The target is a diguanylate cyclase from an unclassified Pseudoalteromonas, or possibly one domain of it: MLMLDVDHFKSVNDRAGHAIGDKVLIAIASTLNNCVRETDSVCRLGGEEFAVILPNIDKDGAEVTAEKIRTAIERTDIPEYTDIYGQVTTSIGIAKAEENETIDTVLTNADKALYLAKESGRNKSVLFIPQDS

The starting design is a minibinder of 90 residues: SSPSELRSDEGIKRLAKELSEAKSEEEVRRIIRKALLKIGIPKLSPEESRRYLRRLNIFYHMLNGRDPENKIRISDIIYEVYREVIAESQ

The two are predicted to dock like this:
């Protein structure tokens, strides 16, 4: 599972207003849908939060997909925004569901990875790595 | 079923399946509204509510894949109904 947050989205709304902020989110959703397989799912979970569900994928494939998404979003030209204010970027947390893990655990792990992506400079993807091995 | 059981992964899976079988946006909204009231959304913290709504959204998409041909944009409806329920409880 990938957990995505739009970097500095409050600043997008502050600069360009909520109407253009909504267009940014629509463009990001469109870009996400174009980056994934037909079997994958794109979910909007909140204002600027998205999840991508990648069935039947390993950790390496999830990392490749996350980087494909991150770069595609960074290169997306958004009418009435990017020419004026610059590119929009995302931070991505990656978690793979292990056998018998609950969805709540996978979400928590993806959130931790997303936090690390943001804390370490944003505009990057981070794979969740369990501490106890 | 208790509110905590309805908030479990199994309770949410049942709700997601019921939503996948709904035949209209009106029916989807009624199912979601009933479920949110049953789990006690107005009494939950914002963080508890966010955790529930995220899991519901994800389980729905895991069962039904990307935007099924005859399906409504479930994510938008979930949040619209949630805001309505919260507004009514003030």
């Amino acid at each position: 599972m990938l957990m995505l947050d739009v970097d500095h989205f409050k600043s997008v709304n502050d600069r360009a207003g909520h109407a253009i902020g909504d267009k940014v989110l629509i463009a990001i959703a469109s870009t996400l849908n174009n980056c994934v397989r037909e079997t994958d799912s794109v979910c909007r979970l909140g204002g600027e939060e998205f999840a991508v569900i990648l069935p039947n994928i390993d950790k390496d494939g999830a990392e490749v997909t996350a980087e494909k998404i991150r770069t595609a979003i960074e290169r997306t030209d958004i009418p009435e925004y990017t020419d004026i204010y610059g590119q929009v970027t995302t931070s991505i947390g990656i978690a793979k569901a292990e056998e018998n893990e609950t969805i709540d655990t996978v979400l928590t792990n993806a959130d931790k990875a997303l936090y690390l992506a943001k804390e370490s400079g944003r505009n990057k993807s981070v794979l969740f790595i369990p501490q106890d091995s | 079923s208790s509110p905590s059981e309805l908030r479990s992964d199994e309770g949410i899976k049942r709700l997601a399946k019921e939503l996948s079988e709904a035949k209209s946006e009106e029916e989807v909204r009624r199912i979601i509204r009933k479920a949110l009231l049953k789990i006690g959304i107005p009494k939950l913290s914002p963080e508890e509510s966010r955790r529930y709504l995220r899991r519901l959204n994800i389980f729905y998409h895991m069962l039904n894949g990307r935007d099924p041909e005859n399906k409504i944009r479930i994510s938008d409806i979930i949040y619209e109904v949630y805001r309505e329920v919260i507004a009514e409880s003030q």

The site on the target combines a run of strand residues, S41 to G46, with neighbouring helices. Some of it is nonpolar, like L45, I103 and L107, and some is acidic, like E49, D104 and D111. The binder meets it mainly with helices 4 and 5 and the loop between them. All the structures and changes in binding we discuss are computed, and none is measured.

We begin in binder helix 4. Given R51->S, the variant is expected to roughly equal the running best, for now the starting design. The arginine only grazes target D104, whereas the short serine gives it a hydrogen bond. That new bond brings no clear benefit here, so we keep the starting design.

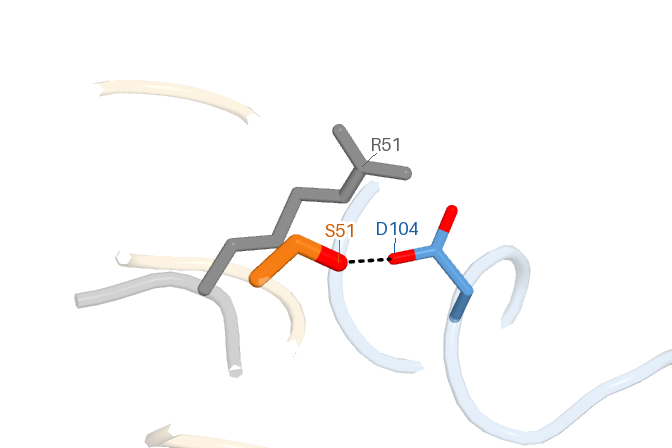
R51->S beside target D104, with the old side chain in gray, the new one in orange and target residues in blue. These views use one predicted model apiece and draw its polar contacts as dashes; the text counts only contacts that most of the models share.

Next we look at I58->V, and the predicted call is little change in binding. This helix 4 isoleucine lies against target M1, L45, I53, I103 and L107. Valine, one carbon smaller, retains M1 and I103. The nonpolar patch seems to tolerate a smaller branched residue, but there is no gain to carry forward.

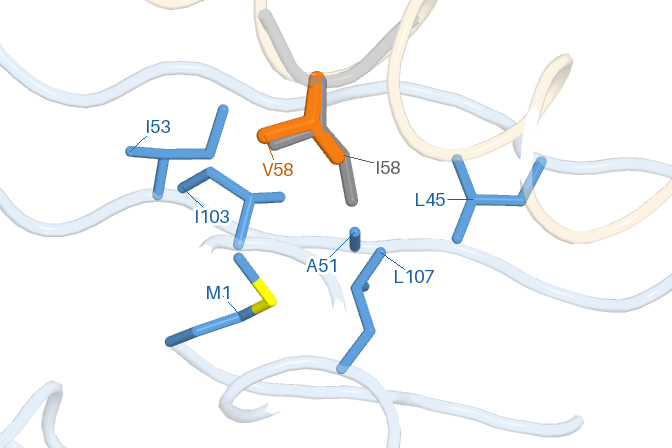
I58->V among target M1, L45, I53, I103 and L107.

Within the binder, I58->Y together with F59->Y decreases predicted affinity. Tyrosine 58 keeps target I53 and I103 but gives up M1, L45 and L107, while position 59 rests on I103 with either ring. Binder Y79 also loses its hydrogen bond to the target L45 backbone. A bulky, hydroxyl-tipped ring may fit this patch badly, though we cannot separate the two changes.

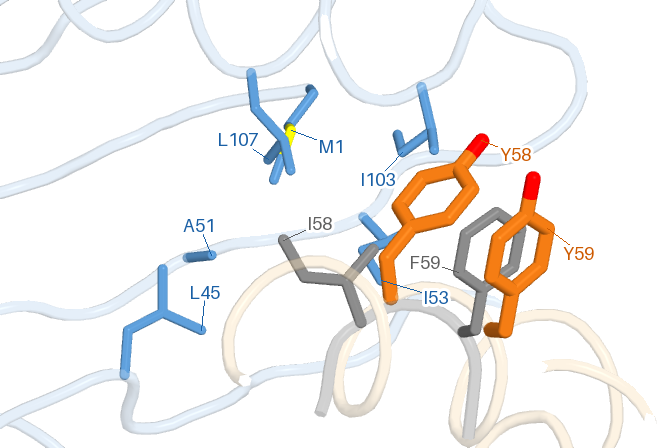
I58->Y and F59->Y with target M1, L45, I53, I103 and L107.

Against the running best, D9->P with M62->F is predicted to make a poorer binder. In helix 2, the aspartate touches target T102 and hydrogen-bonds to the I103 backbone. Proline does neither, and it can also disturb a helix. In helix 4, phenylalanine keeps methionine's contact with target I53 and adds S41, yet the pair still loses ground.

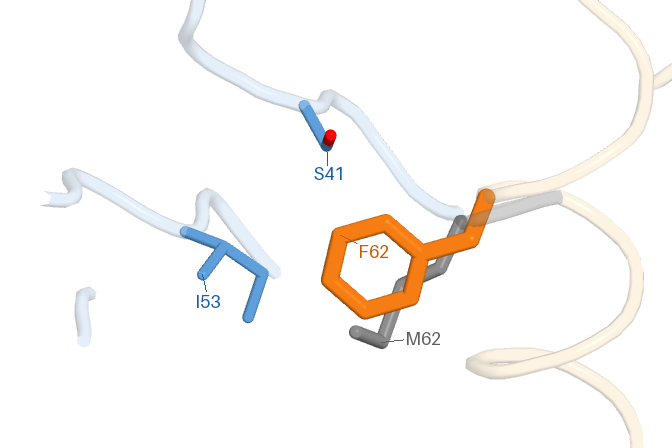
M62->F near target S41 and I53.

Given R50->K, we expect binding about level with the running best. The helix 4 arginine forms a salt bridge with target E49, which lysine hardly reaches. Perhaps keeping a positive charge near this acidic area is enough. The starting design stays in place.

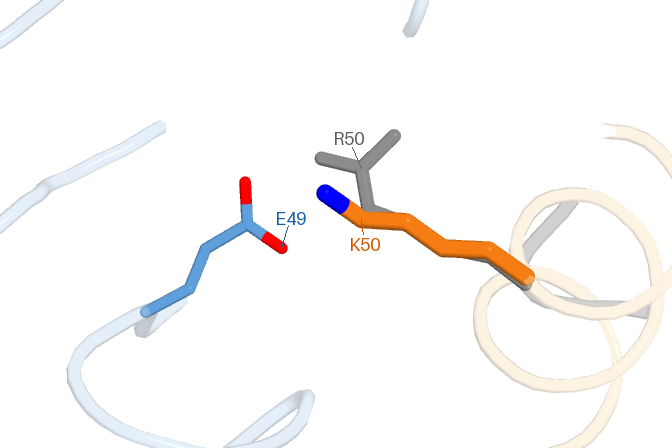
R50->K beside target E49.

Now take R66->K, in the binder's connecting loop, where the prediction is greatly enhanced binding. Arginine hydrogen-bonds to the target R37 backbone and, through its own backbone, to S41. Lysine instead lies against target N33, bonds to it through the backbone, and forms a salt bridge with E38.

Elsewhere, binder R50 switches from target E49 to D111, binder R55 pairs with target D104, and binder I58 reaches target C43. Since both residues at 66 are positive, the benefit probably comes from where lysine places its charge and how the interface settles. This becomes the running best.

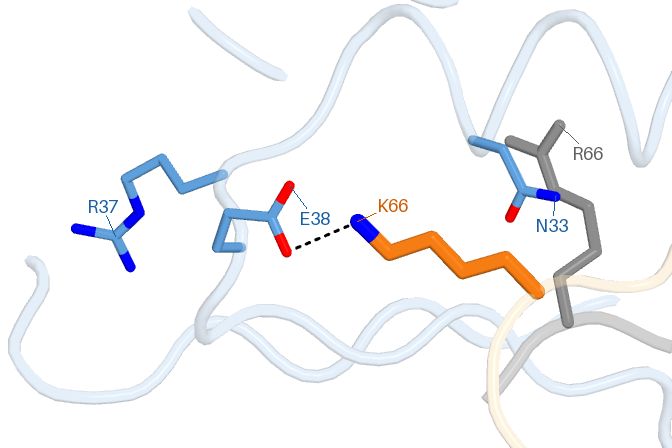
R66->K with target N33, R37 and E38.

The Y52->K change in helix 4 sharply decreases predicted affinity. Neither residue makes steady contact with the target, so the contacts don't explain the loss. The tyrosine may support the binder's own fold. We keep it.

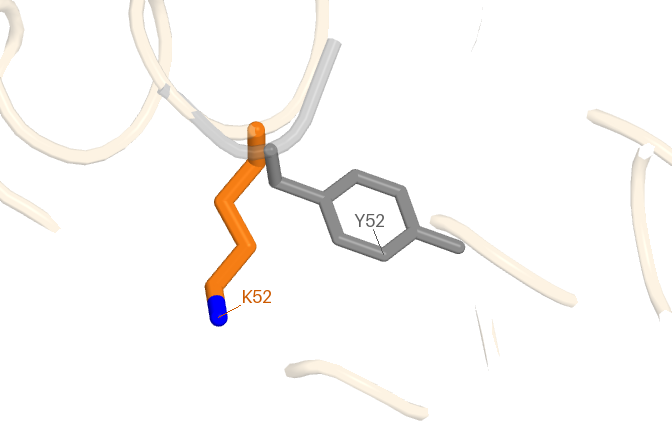
Y52->K, with no target residue close enough to be drawn.

With K66->R and I72->F, we have a poorer binder than the running best, by prediction. Arginine trades target N33 and E38 for backbone bonds to R37 and D40. In helix 5, I72 nestles among target L25, I26, R44 and F50 and bonds to R44 through its backbone, but phenylalanine holds none of these contacts. The ring may be too large, although reversing the earlier change could itself account for the loss.

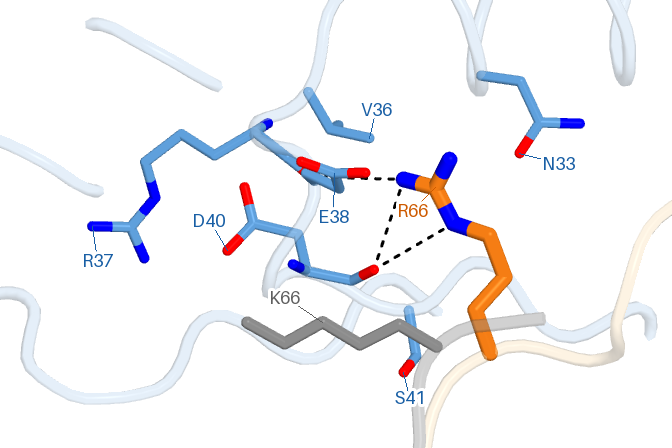
K66->R with target N33, R37, E38 and D40.

Given K66->I and E69->Y, the variant is expected to fall short of the running best. Isoleucine has no charge to offer target E38, and it also lets go of N33. Tyrosine loses the contact that the helix 5 glutamate makes with target I26, and binder P68 comes off target A29. This stretch appears to loosen, and either change could be responsible.

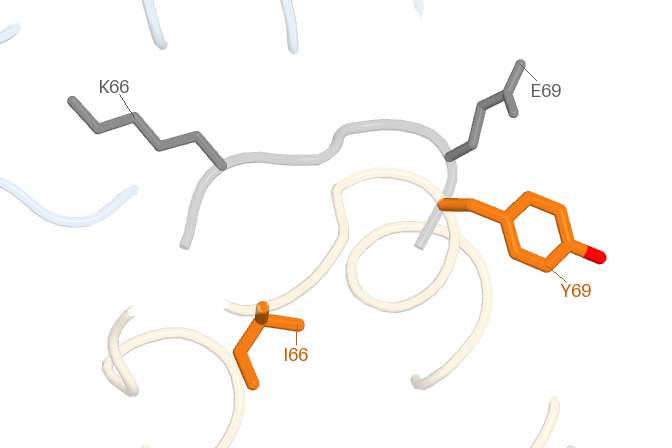
K66->I and E69->Y, with no target residue close enough to be drawn.

For H61->M with S75->Q, the predicted call is much reduced binding. H61 in helix 4 leans on target C43 and R44, S75 in helix 5 leans on R44, and both hydrogen-bond to the R44 backbone. Methionine cannot replace histidine's bond, and glutamine may be too long for serine's place. The variant cannot be placed reliably on the target, so these remain guesses.

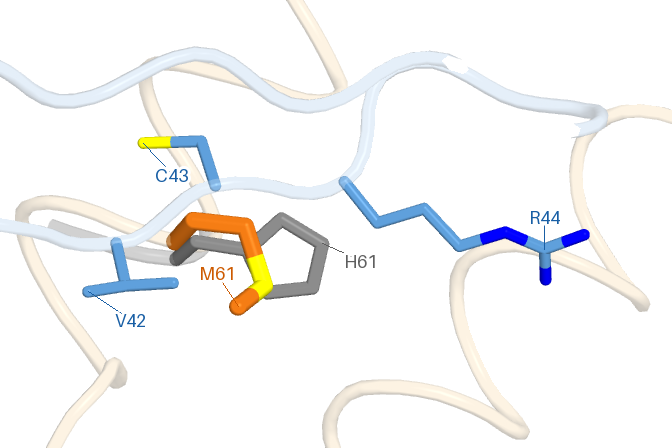
H61->M laid onto the earlier pose, with target V42, C43 and R44.

Together, N57->I and S75->A decrease the binder's modelled affinity. Isoleucine in helix 4 keeps asparagine's contact with target L45 but loses R44. Alanine lacks the hydroxyl that bonds to the R44 backbone, and binder H61 loses its hold on R44 too. This suggests that the target strand prefers polar partners, without telling us which change matters more.

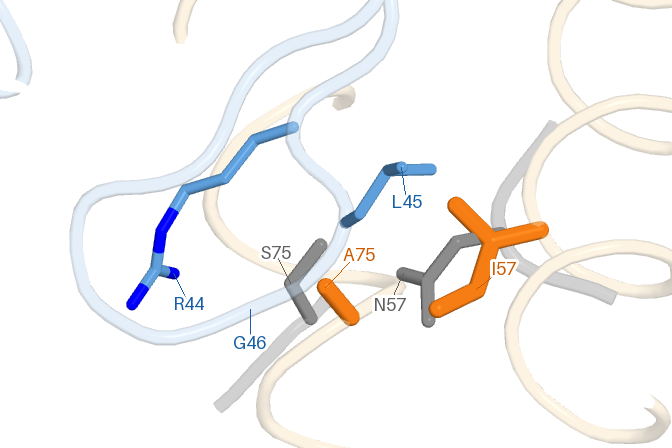
N57->I and S75->A along target R44, L45 and G46.

Against the running best, D9->A with M62->Q is predicted to leave binding essentially unchanged. By now D9 only brushes target I103, and alanine has no lasting contact. Methionine skims target S41 and C43, and glutamine skims S41 and I53. Both positions look peripheral in this design, and we adopt neither change.

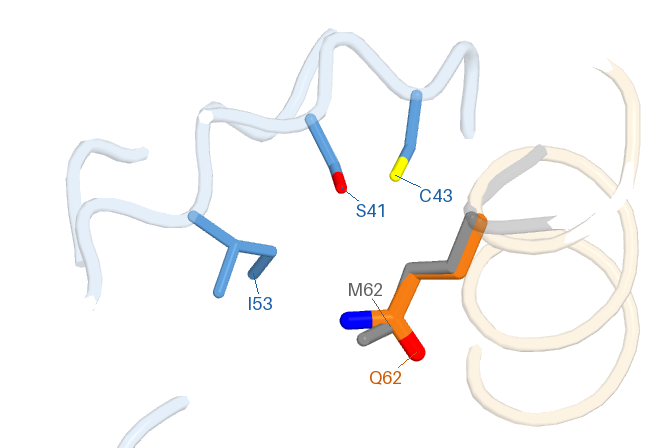
M62->Q near target S41, C43 and I53.

Given R54->F, the variant is expected to fall far below the running best. This helix 4 arginine lies on target L45 while forming salt bridges with E49 and D111. Phenylalanine keeps L45 and adds target M1, A51, I103 and L107, but the bridges go and the pose shifts. Binder I58 slips off target C43 and L45, and binder E47 ends up near the like charge of target D111. Extra nonpolar contact seems a poor trade for this charge.

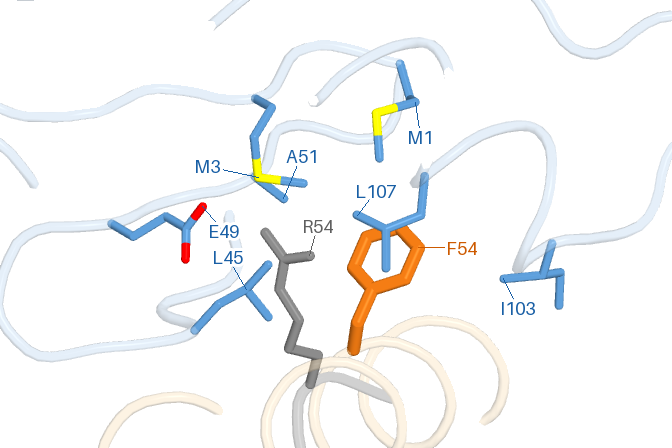
R54->F among target M1, L45, E49, A51, I103 and L107.

We turn to R54->P with N57->S, where the prediction is a steep drop in binding. No dependable pose emerges from which to read new contacts. Proline removes the charge that pairs with target E49 and D111 and may kink helix 4. Serine may be too short to match asparagine against target R44 and L45.

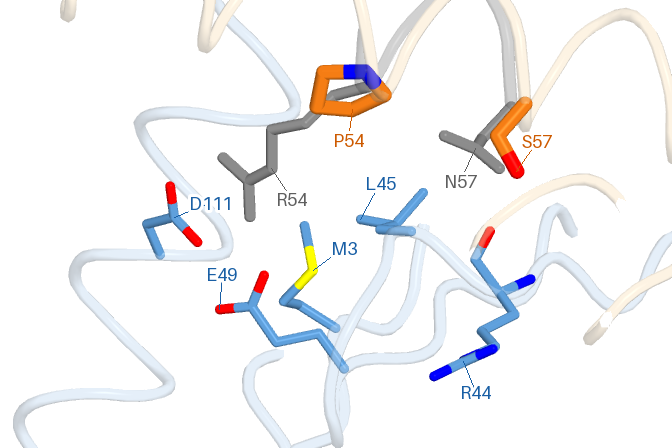
R54->P and N57->S laid onto the earlier pose, with target R44, L45, E49 and D111.

In helix 5, K71->R decreases predicted affinity. Lysine rests on target V42 and hydrogen-bonds to its backbone. Arginine does the same and adds a bond to target N33, so the contacts offer no clear reason for the loss. An added hydrogen bond need not be an improvement, and lysine stays.

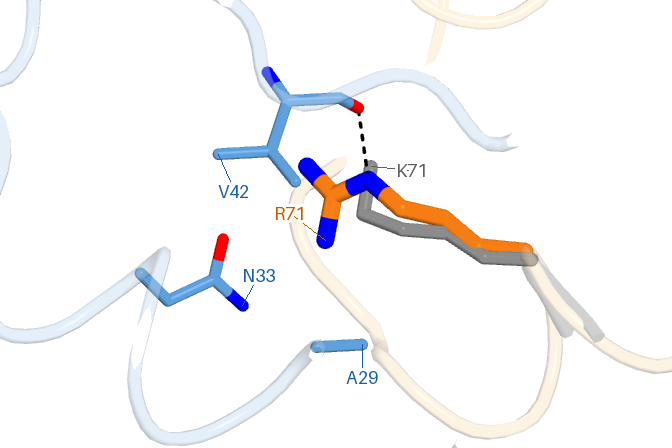
K71->R with target A29, N33 and V42.

Compared with the running best, K66->V is predicted to give a weaker binder. Valine preserves both the packing and the backbone bond with target N33, but it cannot form the salt bridge with E38. This single change points to that bridge as part of lysine's value, consistent with the arginine and isoleucine variants, which also lack it.

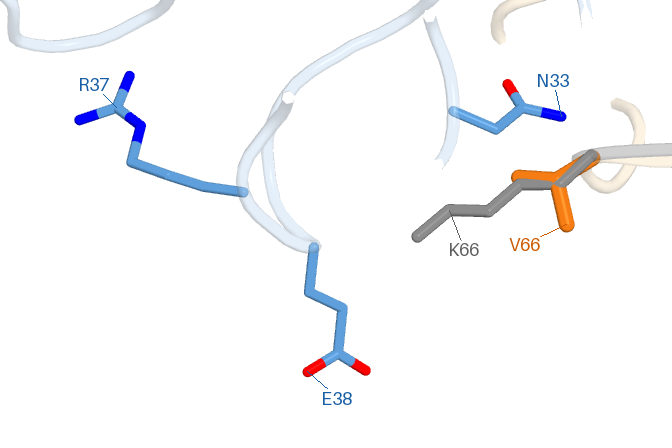
K66->V with target N33, R37 and E38.

Given F59->V, we expect binding well short of the running best. The helix 4 phenylalanine has only a glancing contact with target I103, and valine actually packs against it. However, binder I58 loses target C43 and I103, and binder R50 loses target D111. The ring may matter mainly for holding the helix in position, so we keep it.

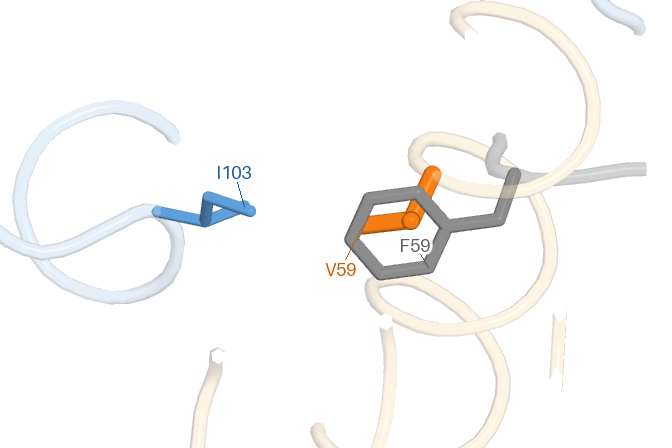
F59->V beside target I103.

For S2->R with R51->S, the predicted call is enhanced binding, and we carry both forward. Position 2, in the binder's opening loop, stays clear of the target with either residue. Serine 51 again turns a faint contact with target D104 into a hydrogen bond. That change alone was neutral in the starting design, so the gain could reflect its combination with K66, the added arginine, or both.

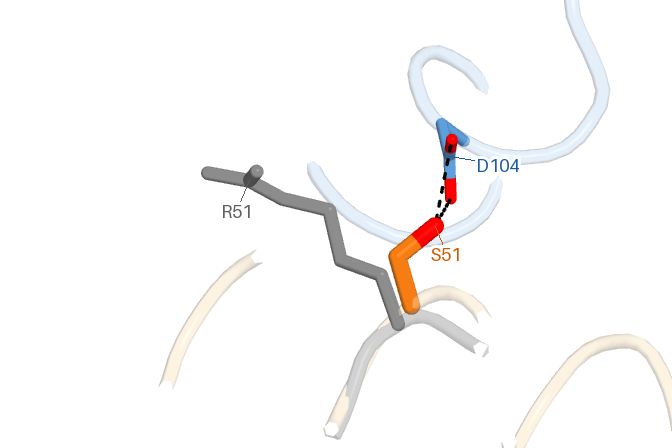
R51->S beside target D104.

The best design overall therefore carries S2->R, R51->S and R66->K. It is predicted to bind far better than the start, with a confidently modelled interface: SRPSELRSDEGIKRLAKELSEAKSEEEVRRIIRKALLKIGIPKLSPEESRSYLRRLNIFYHMLNGKDPENKIRISDIIYEVYREVIAESQ

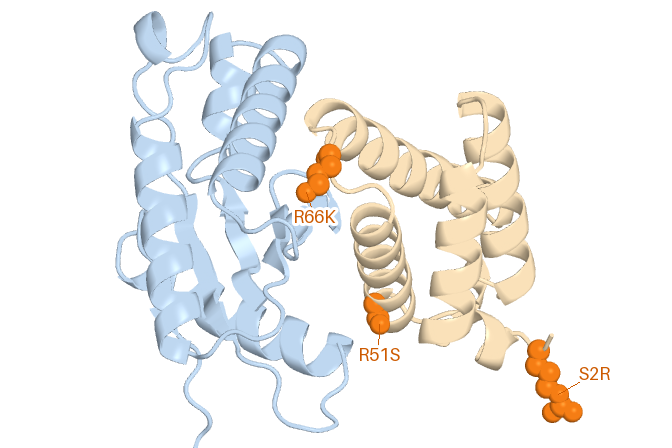
The final complex, with the target in pale blue, the binder in pale orange and the side chains that differ from the start as orange spheres.

So what does this target want? The predictions favor well-placed positive charges on the binder, especially lysine at 66 for target E38 and arginine at 54 for target D111. Binder R50 and R55 add bridges to target D111 and D104, and S51 gives D104 a hydrogen bond.

They favor branched nonpolar side chains at binder 58, against target L45, I103 and L107, and at binder 72, against target L25, I26 and F50. Along the target strand from V42 to G46, they favor keeping the binder's polar N57, H61, K71 and S75, although only K71 was changed on its own.

The predictions argue against replacing the charge at binder 54 or 66 with a nonpolar group, and against arginine at 66 or 71. More tentatively, since these came in paired changes, they disfavor large rings at 58 and 72 and proline within the helices. They also favor leaving binder Y52 and F59 aromatic, even though those residues make little or no contact with the target.